Designing a minibinder against an OmpR family response regulator

The binder covers a surface formed by one target helix and the loops and helix beside it. The surface has a hydrophobic center, with acidic side chains along its rim. The target is a DNA-binding response regulator of the OmpR family from Sphingobacteriaceae, possibly a single domain of it.

Target sequence: MKRILVIEDDQDIADIVEYALTEKYMVQTQTDNNLILNSIENFTPDLIMLDNQLGQKNAPEIIKQIKSVDAYKNIPFVLFSGHHDIKRIAIEIDADAYLAKPFSLVDLYSCIDLVLTDCA

Starting binder: HRLSREEKIEKALEIAREELGLGKSPEEEERLRRNVERVFRMLEQFGFEFVKETLERIDYKIKVLGLPTKFSEEDVEQMRVTLEAYARIEAEQQ

In silico complex, binder last:
Amino acid sequence: MKRILVIEDDQDIADIVEYALTEKYMVQTQTDNNLILNSIENFTPDLIMLDNQLGQKNAPEIIKQIKSVDAYKNIPFVLFSGHHDIKRIAIEIDADAYLAKPFSLVDLYSCIDLVLTDCA
Amino acid sequence: HRLSREEKIEKALEIAREELGLGKSPEEEERLRRNVERVFRMLEQFGFEFVKETLERIDYKIKVLGLPTKFSEEDVEQMRVTLEAYARIEAEQQ
Repeated sequence: MKRILVIEDDQDIADIVEYALTEKYMVQTQTDNNLILNSIENFTPDLIMLDNQLGQKNAPEIIKQIKSVDAYKNIPFVLFSGHHDIKRIAIEIDADAYLAKPFSLVDLYSCIDLVLTDCA
Repeated sequence: HRLSREEKIEKALEIAREELGLGKSPEEEERLRRNVERVFRMLEQFGFEFVKETLERIDYKIKVLGLPTKFSEEDVEQMRVTLEAYARIEAEQQ
């Protein structure tokens, strides 16, 4: 079963995404940006979902931190955001896919499955 | 003519308070407002069907499977009632 790490600083949002995904994947959430690398080391995700709005840090800073570790730099990631510029942001940070909020459960599953297949 | 986000929250709060039969204590009001605002944040990120289906799954885990969840049974009840209130408000706005 594929392992999904969800990085989201709003605990209520993280919990809802976790409940939506656990029917199909193993899921862990991380709401503290300072613990992201610990979560990756301990959970060994196959894919990272990253919210574009993460309190004091933003997606480019988080991705730079993750990619600074050779063991993690090839983990595919999906950006999700409500900003109308999400496509541009996803291109700038070389995200493997993006999900514009609001999105359906079908779109969520399809996006994750596609990225896991293409990047495997 | 169209209600603002805050006007929708206040209307959803009024509807949910009535449907749940809640009193006027500050503690009950604060809890309800927190759950109403939770639902609105969720709806802004995921849309109605996503939130509805996921809250139904959480409710099933609590009531049928007896499993602990990160939301209390009272919170889930308030969120589900709020979601129904939201649907009524949106139907009136079309």

All structures here are computed, and every binding outcome is judged from those modelled interfaces rather than measured. Each mutant is compared with the template, the best design so far.

Problem. Binder R57, in helix 3, touches target E23 and hydrogen-bonds to target Y109 and the A20 backbone. What does R57->I do?

Solution. The mutation is predicted to be tolerated, and the template stays. Isoleucine keeps the contact with target E23 but loses the hydrogen bonds, which seem dispensable in this template.

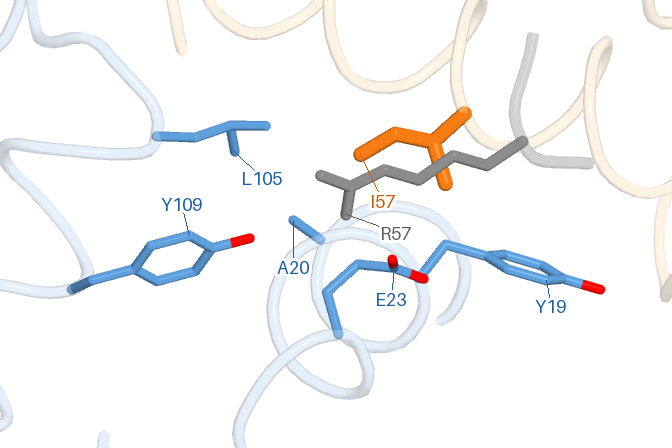
R57->I near target E23 and Y109, with the old side chain gray, the new one orange and target residues blue. Only one of the repeated predictions is pictured each time, with dashes for its possible hydrogen bonds; a bond that most other predictions lack is treated as absent in the text.

Problem. Binder E53, also in helix 3, rests against target L105. How does E53->N fare?

Solution. It ranks level with the template and is not kept. The shorter asparagine only grazes target L105, suggesting that this contact contributes little.

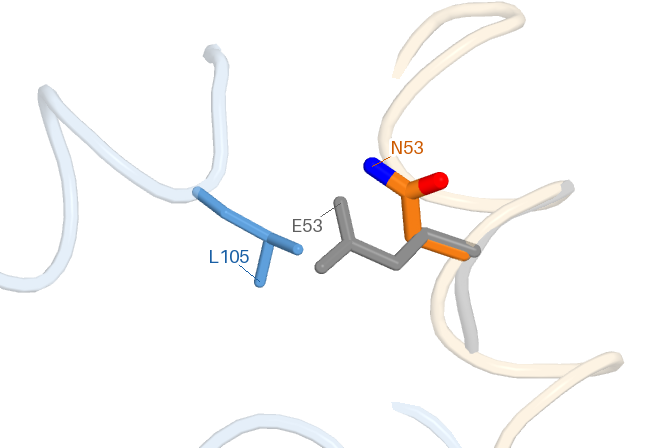
E53->N beside target L105.

Problem. What if E53->F instead offers target L105 an aromatic neighbor?

Solution. Predicted binding is essentially unchanged, so E53 stays. Phenylalanine does lie against the leucine, but this position appears indifferent to the chemistries tried.

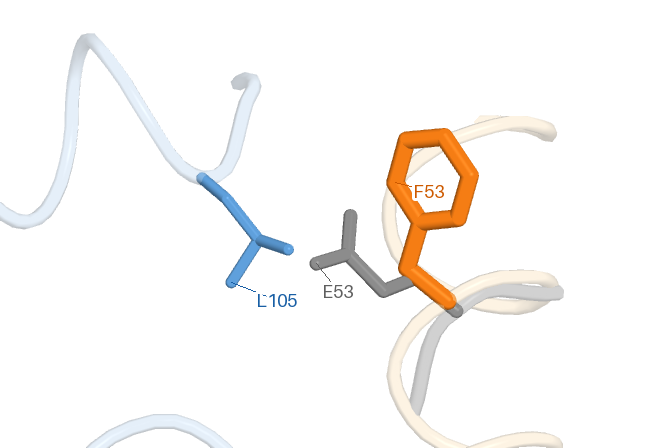
E53->F beside target L105.

Problem. Binder I58, in helix 3, sits against the ring of target Y19. What follows from I58->E?

Solution. The mutation is predicted to be severely damaging and is dropped. The mutant cannot be placed reliably on the target, so its contacts are unknown. Burying a carboxylate where a hydrocarbon meets the ring is probably costly.

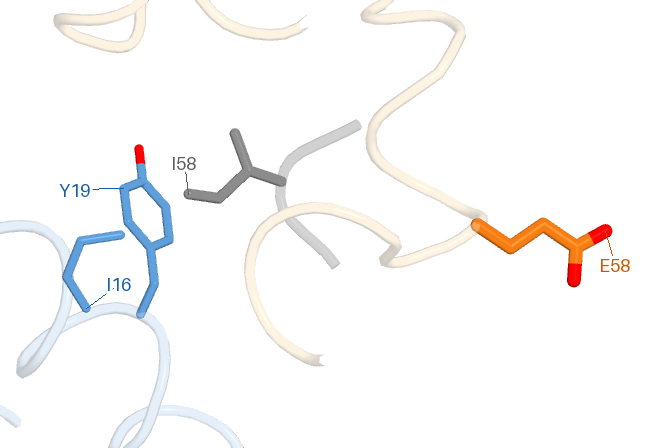
I58->E near target I16 and Y19, with the mutant laid onto the template's pose.

Problem. Binder K70, in a loop, forms salt bridges with target D15 and E18, and its backbone hydrogen-bonds to target Y19. What is the effect of K70->I?

Solution. It is predicted to weaken binding, so K70 remains. Isoleucine touches target D15 and Y19 and keeps the backbone bond. It may offer too little surface to make up for the lost salt bridges.

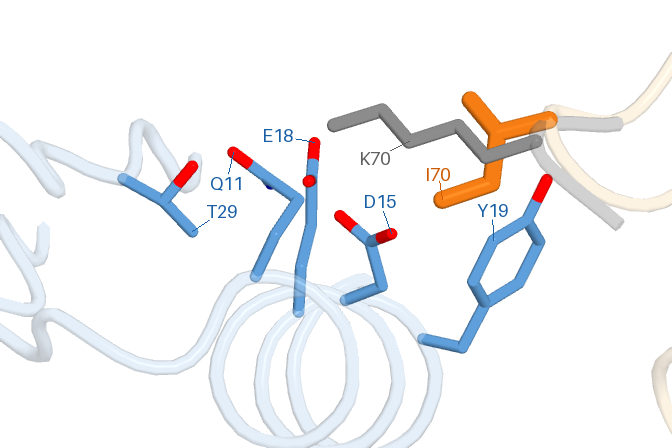
K70->I near target D15, E18 and Y19.

Problem. Binder R41, in helix 2, pairs with the carboxylates of target D10 and D12. How does R41->K compare?

Solution. The mutant ranks about the same and is set aside. Lysine preserves the salt bridges and leans on target D10 and I13, so either positive side chain seems to serve.

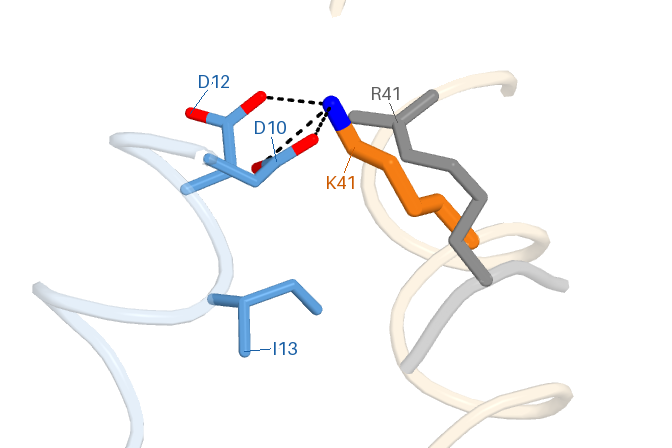
R41->K near target D10, D12 and I13.

Problem. Binder Q45, in helix 2, touches target I13 and K101 and hydrogen-bonds to the latter. What does Q45->E bring?

Solution. The change is computed to be neutral and is not adopted. Glutamate keeps those contacts and forms a salt bridge with target K101, but also lies near target E8 and D51. Attraction and repulsion may cancel.

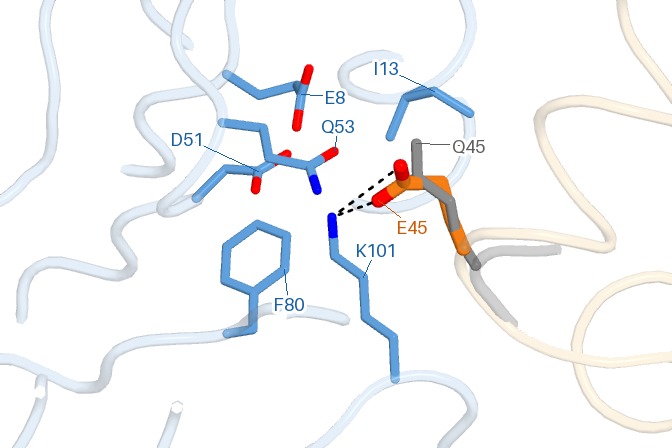
Q45->E among target E8, I13, D51 and K101.

Problem. How does Q45->M, with its flexible nonpolar chain, fare beside target I13 and K101?

Solution. It is predicted to be tolerated, leaving the template unchanged. Methionine touches target I13, F80 and K101, and its backbone bonds to that of target F103. These gains perhaps just offset the lost hydrogen bond to K101.

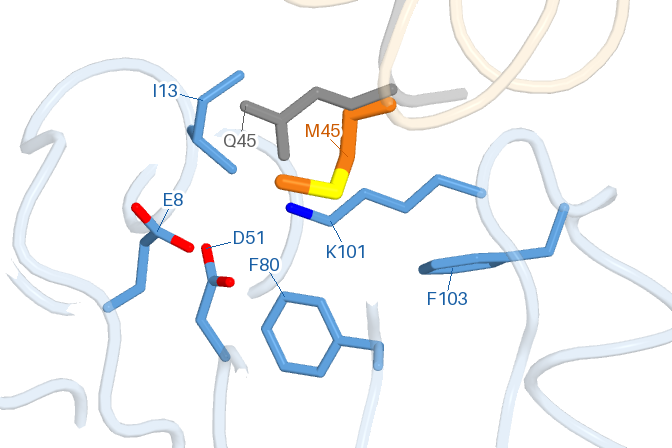
Q45->M near target I13, F80, K101 and F103.

Problem. What happens when Q45->L puts a branched hydrocarbon in the same place?

Solution. This mutant ranks lower and is discarded. Leucine touches only target I13, while binder F46 loses target I16 and nearby backbone bonds rearrange. Since methionine is tolerated, shape is a likelier cause than hydrophobicity.

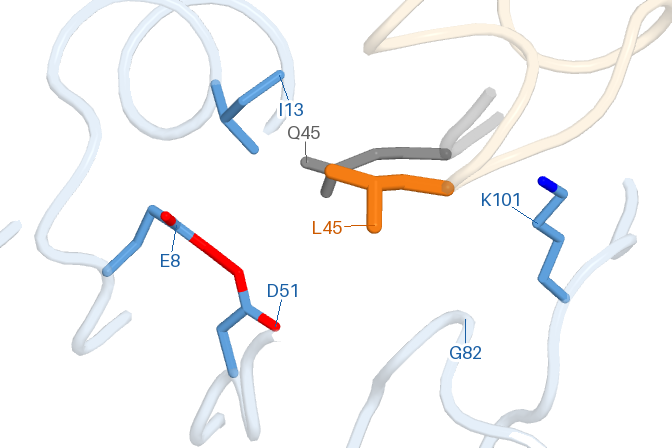
Q45->L near target I13 and K101.

Problem. Q45->T shortens the side chain facing target I13 and K101 and gives it a hydroxyl. What results?

Solution. The mutation is predicted to strengthen binding greatly, and the mutant becomes the template. Threonine nestles against target I13, K101 and F103, with a backbone-to-backbone hydrogen bond to F103. Methionine makes that bond too, so threonine's compact fit is the more plausible advantage. Binder F71 also gains target I16, while some helix 3 contacts lapse.

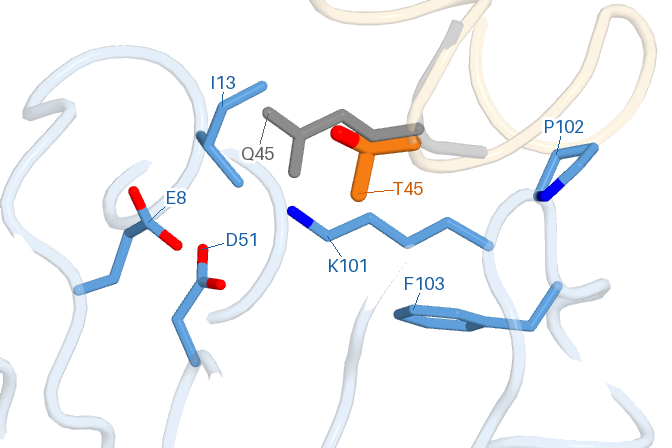
Q45->T near target I13, K101 and F103.

Problem. Binder K70 now lies against target D15 and Y19, retaining its salt bridges and backbone bond. What does K70->Y do?

Solution. It is computed to be unfavorable and is not kept. Tyrosine touches target Q11 and D15, giving up the salt bridges and all its interactions with Y19. The ring seems to settle where it replaces little of what lysine supplies.

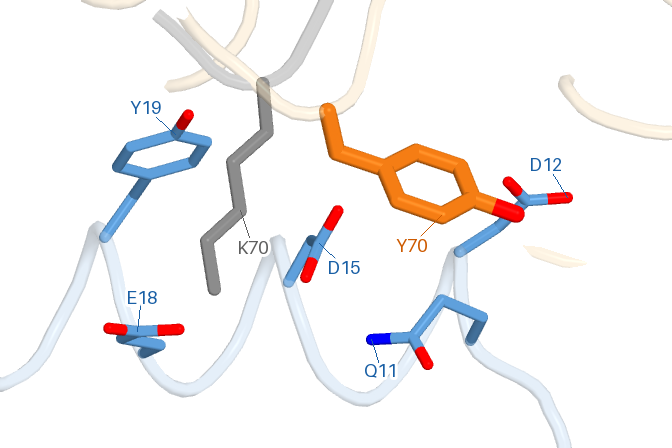
K70->Y near target Q11, D15, E18 and Y19.

Problem. Binder F46, in the loop after helix 2, sits among target I13, I16, V17 and F103. What is the result of F46->W?

Solution. The mutant ranks far lower, so F46 stays. No dependable binding arrangement emerges. The larger indole probably overfills this hydrophobic pocket.

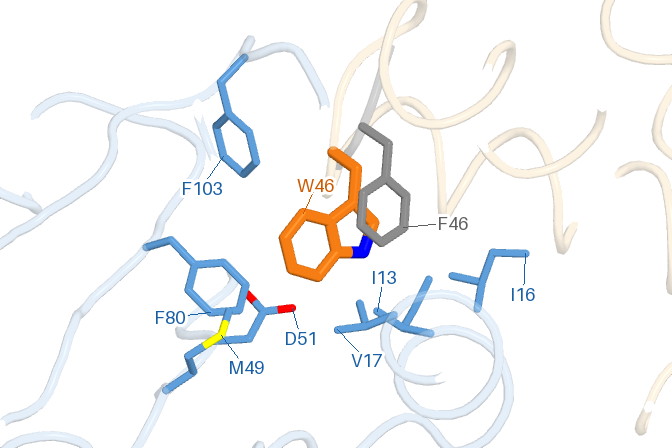
F46->W among target I13, I16, V17 and F103.

Problem. Binder K61, in helix 3, only brushes target Y19. How does K61->I fare?

Solution. It is predicted to boost binding and joins T45 in the template. Isoleucine makes real contact with target Y19, alongside binder I58. A branched hydrocarbon likely covers the ring better than a flexible, charged lysine.

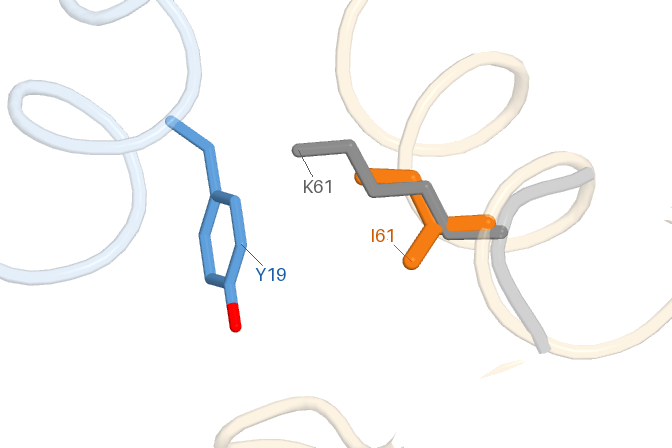
K61->I beside target Y19.

Problem. Binder R41 still forms salt bridges with target D10 and D12. What follows from R41->L?

Solution. The mutation is predicted to diminish binding and is dropped. Leucine reaches target I13 but cannot pair with the aspartates, and binder T45 loses its close contact with target F103. Given that lysine is tolerated, positive charge appears to matter here.

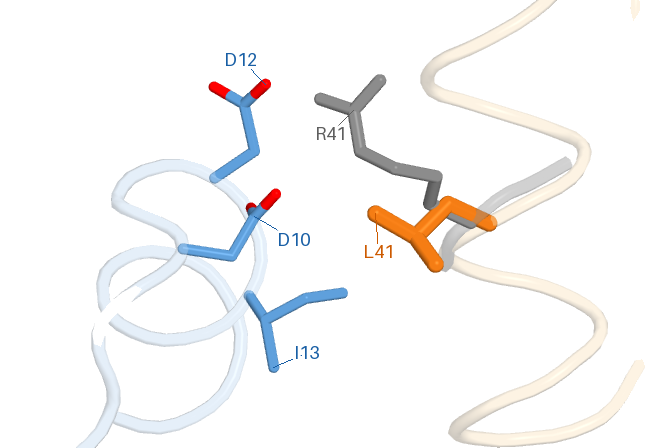
R41->L near target D10, D12 and I13.

Problem. Binder M42, in helix 2, leans on target I16. What does M42->F change?

Solution. The ranking hardly moves, and M42 is retained. Phenylalanine spreads over target D12, I13 and I16. There seems to be room for a ring, though the wider contact earns nothing.

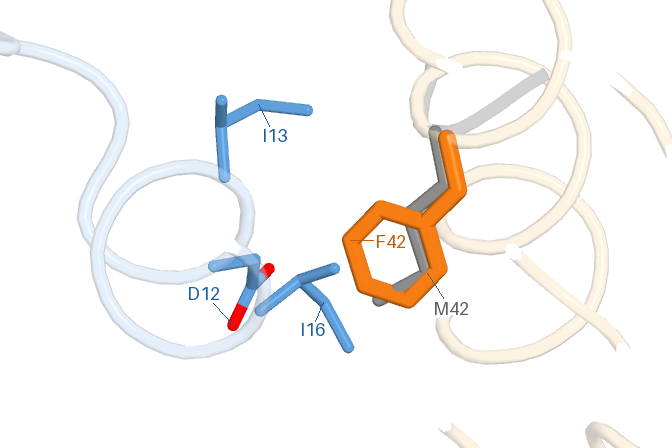
M42->F near target D12, I13 and I16.

Problem. In the present template, binder R57 touches target E23 and forms a salt bridge with it. How does R57->M compare?

Solution. It ranks lower, and the template stands. Methionine merely skims E23 and neighboring target residues, while binder T45 loses its hold on target K101 and F103. Isoleucine is tolerated in the starting design, so charge alone may not explain this. The loosened contacts or the different template could contribute.

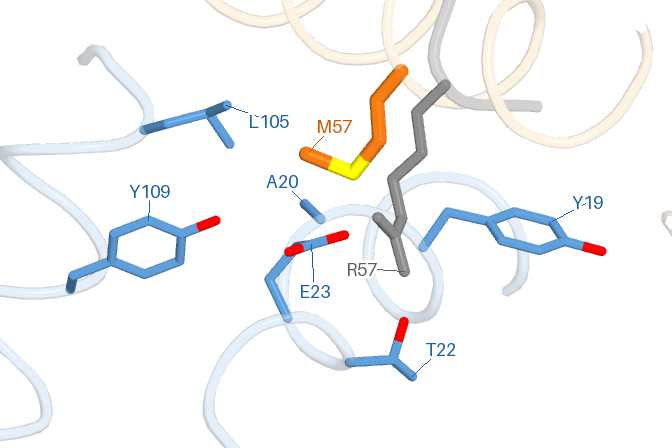
R57->M near target Y19, A20, E23, L105 and Y109.

Problem. What happens when F46->H places an imidazole among target I13, I16, V17 and F103?

Solution. The mutation is predicted to weaken binding sharply and is rejected. The modelled complex is too uncertain to give contacts. Histidine is smaller and more polar, so, taken with tryptophan, it suggests a pocket selective for both size and nonpolar character.

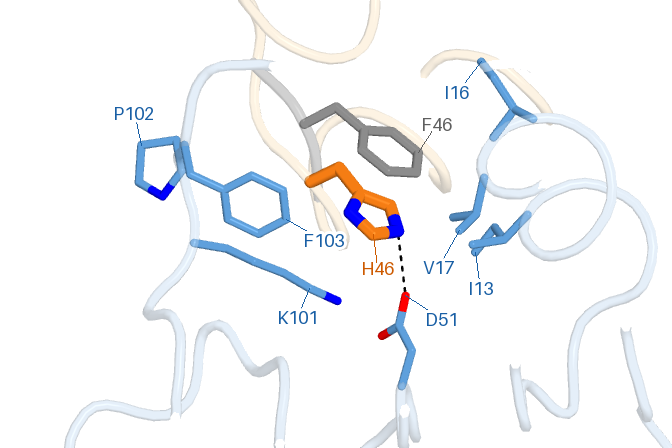
F46->H among target I13, I16, V17 and F103.

Problem. Binder G47, in the loop after helix 2, makes only glancing contact with target P102. What does G47->T do?

Solution. It is predicted to be advantageous and enters the template with T45 and I61. Threonine lies against target P102, F103 and S104 and adds a backbone-to-backbone hydrogen bond with F103. It probably fills space that glycine leaves empty and may steady the loop.

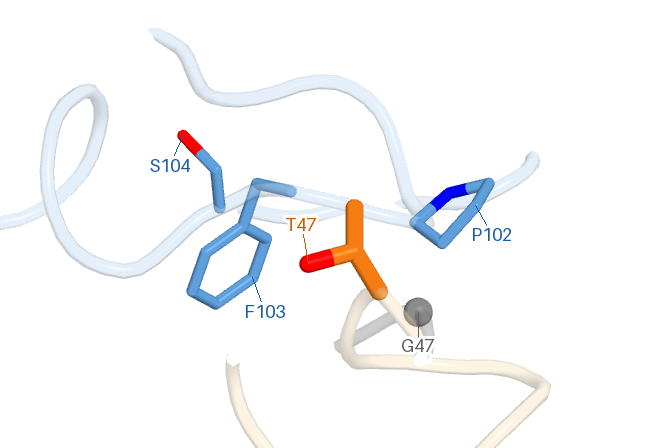
G47->T beside target P102, F103 and S104.

Problem. Binder K70 touches target D15, pairs with D15 and E18, and bonds through its backbone to Y19. How does K70->F fare?

Solution. The mutation is predicted to be tolerated, without displacing the template. Phenylalanine loses the salt bridges and backbone bond but lies across target D15, I16 and Y19. Unlike isoleucine or tyrosine, it reaches I16, which may compensate, although the templates differ.

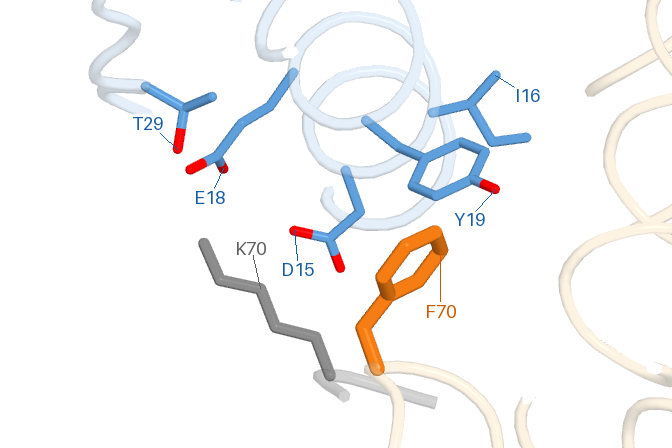
K70->F near target D15, I16, E18 and Y19.

The best design carries Q45->T, K61->I and G47->T. It ranks far higher than the starting binder, and its interface is predicted with confidence.

Final binder: HRLSREEKIEKALEIAREELGLGKSPEEEERLRRNVERVFRMLETFTFEFVKETLERIDYIIKVLGLPTKFSEEDVEQMRVTLEAYARIEAEQQ

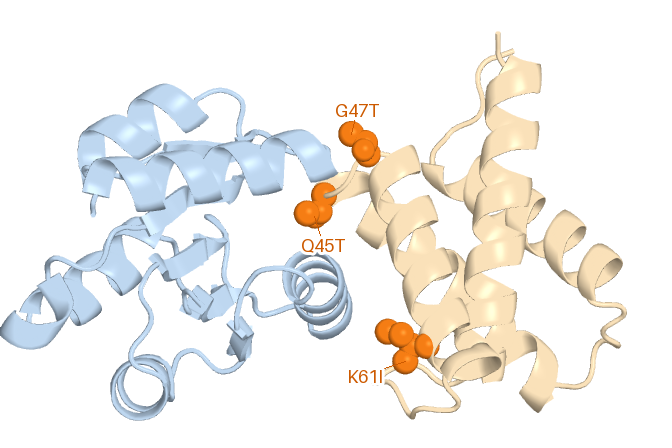
The final complex, with the target pale blue, the binder pale orange and side chains that differ from the start as orange spheres.

The predictions favor a closely fitted hydrophobic center, with phenylalanine at binder position 46 among target I13, I16, V17 and F103. Binder F50 and F71 extend the nonpolar contact, though neither is tested. Compact threonines at binder 45 and 47 suit the target's K101 to S104 loop, where their backbones bond to F103. Target Y19 is best served by isoleucines at binder 58 and 61.

At the acidic rim, the predictions favor arginine or lysine at binder 41, facing target D10 and D12. Lysine or phenylalanine suits binder 70, and arginine is a reasonable choice at binder 57. Binder positions 42 and 53 accept the alternatives tried without gain. The choices to avoid in the binder are tryptophan or histidine at 46 and glutamate at 58 above all, followed by leucine at 41 or 45, methionine at 57, and isoleucine or tyrosine at 70.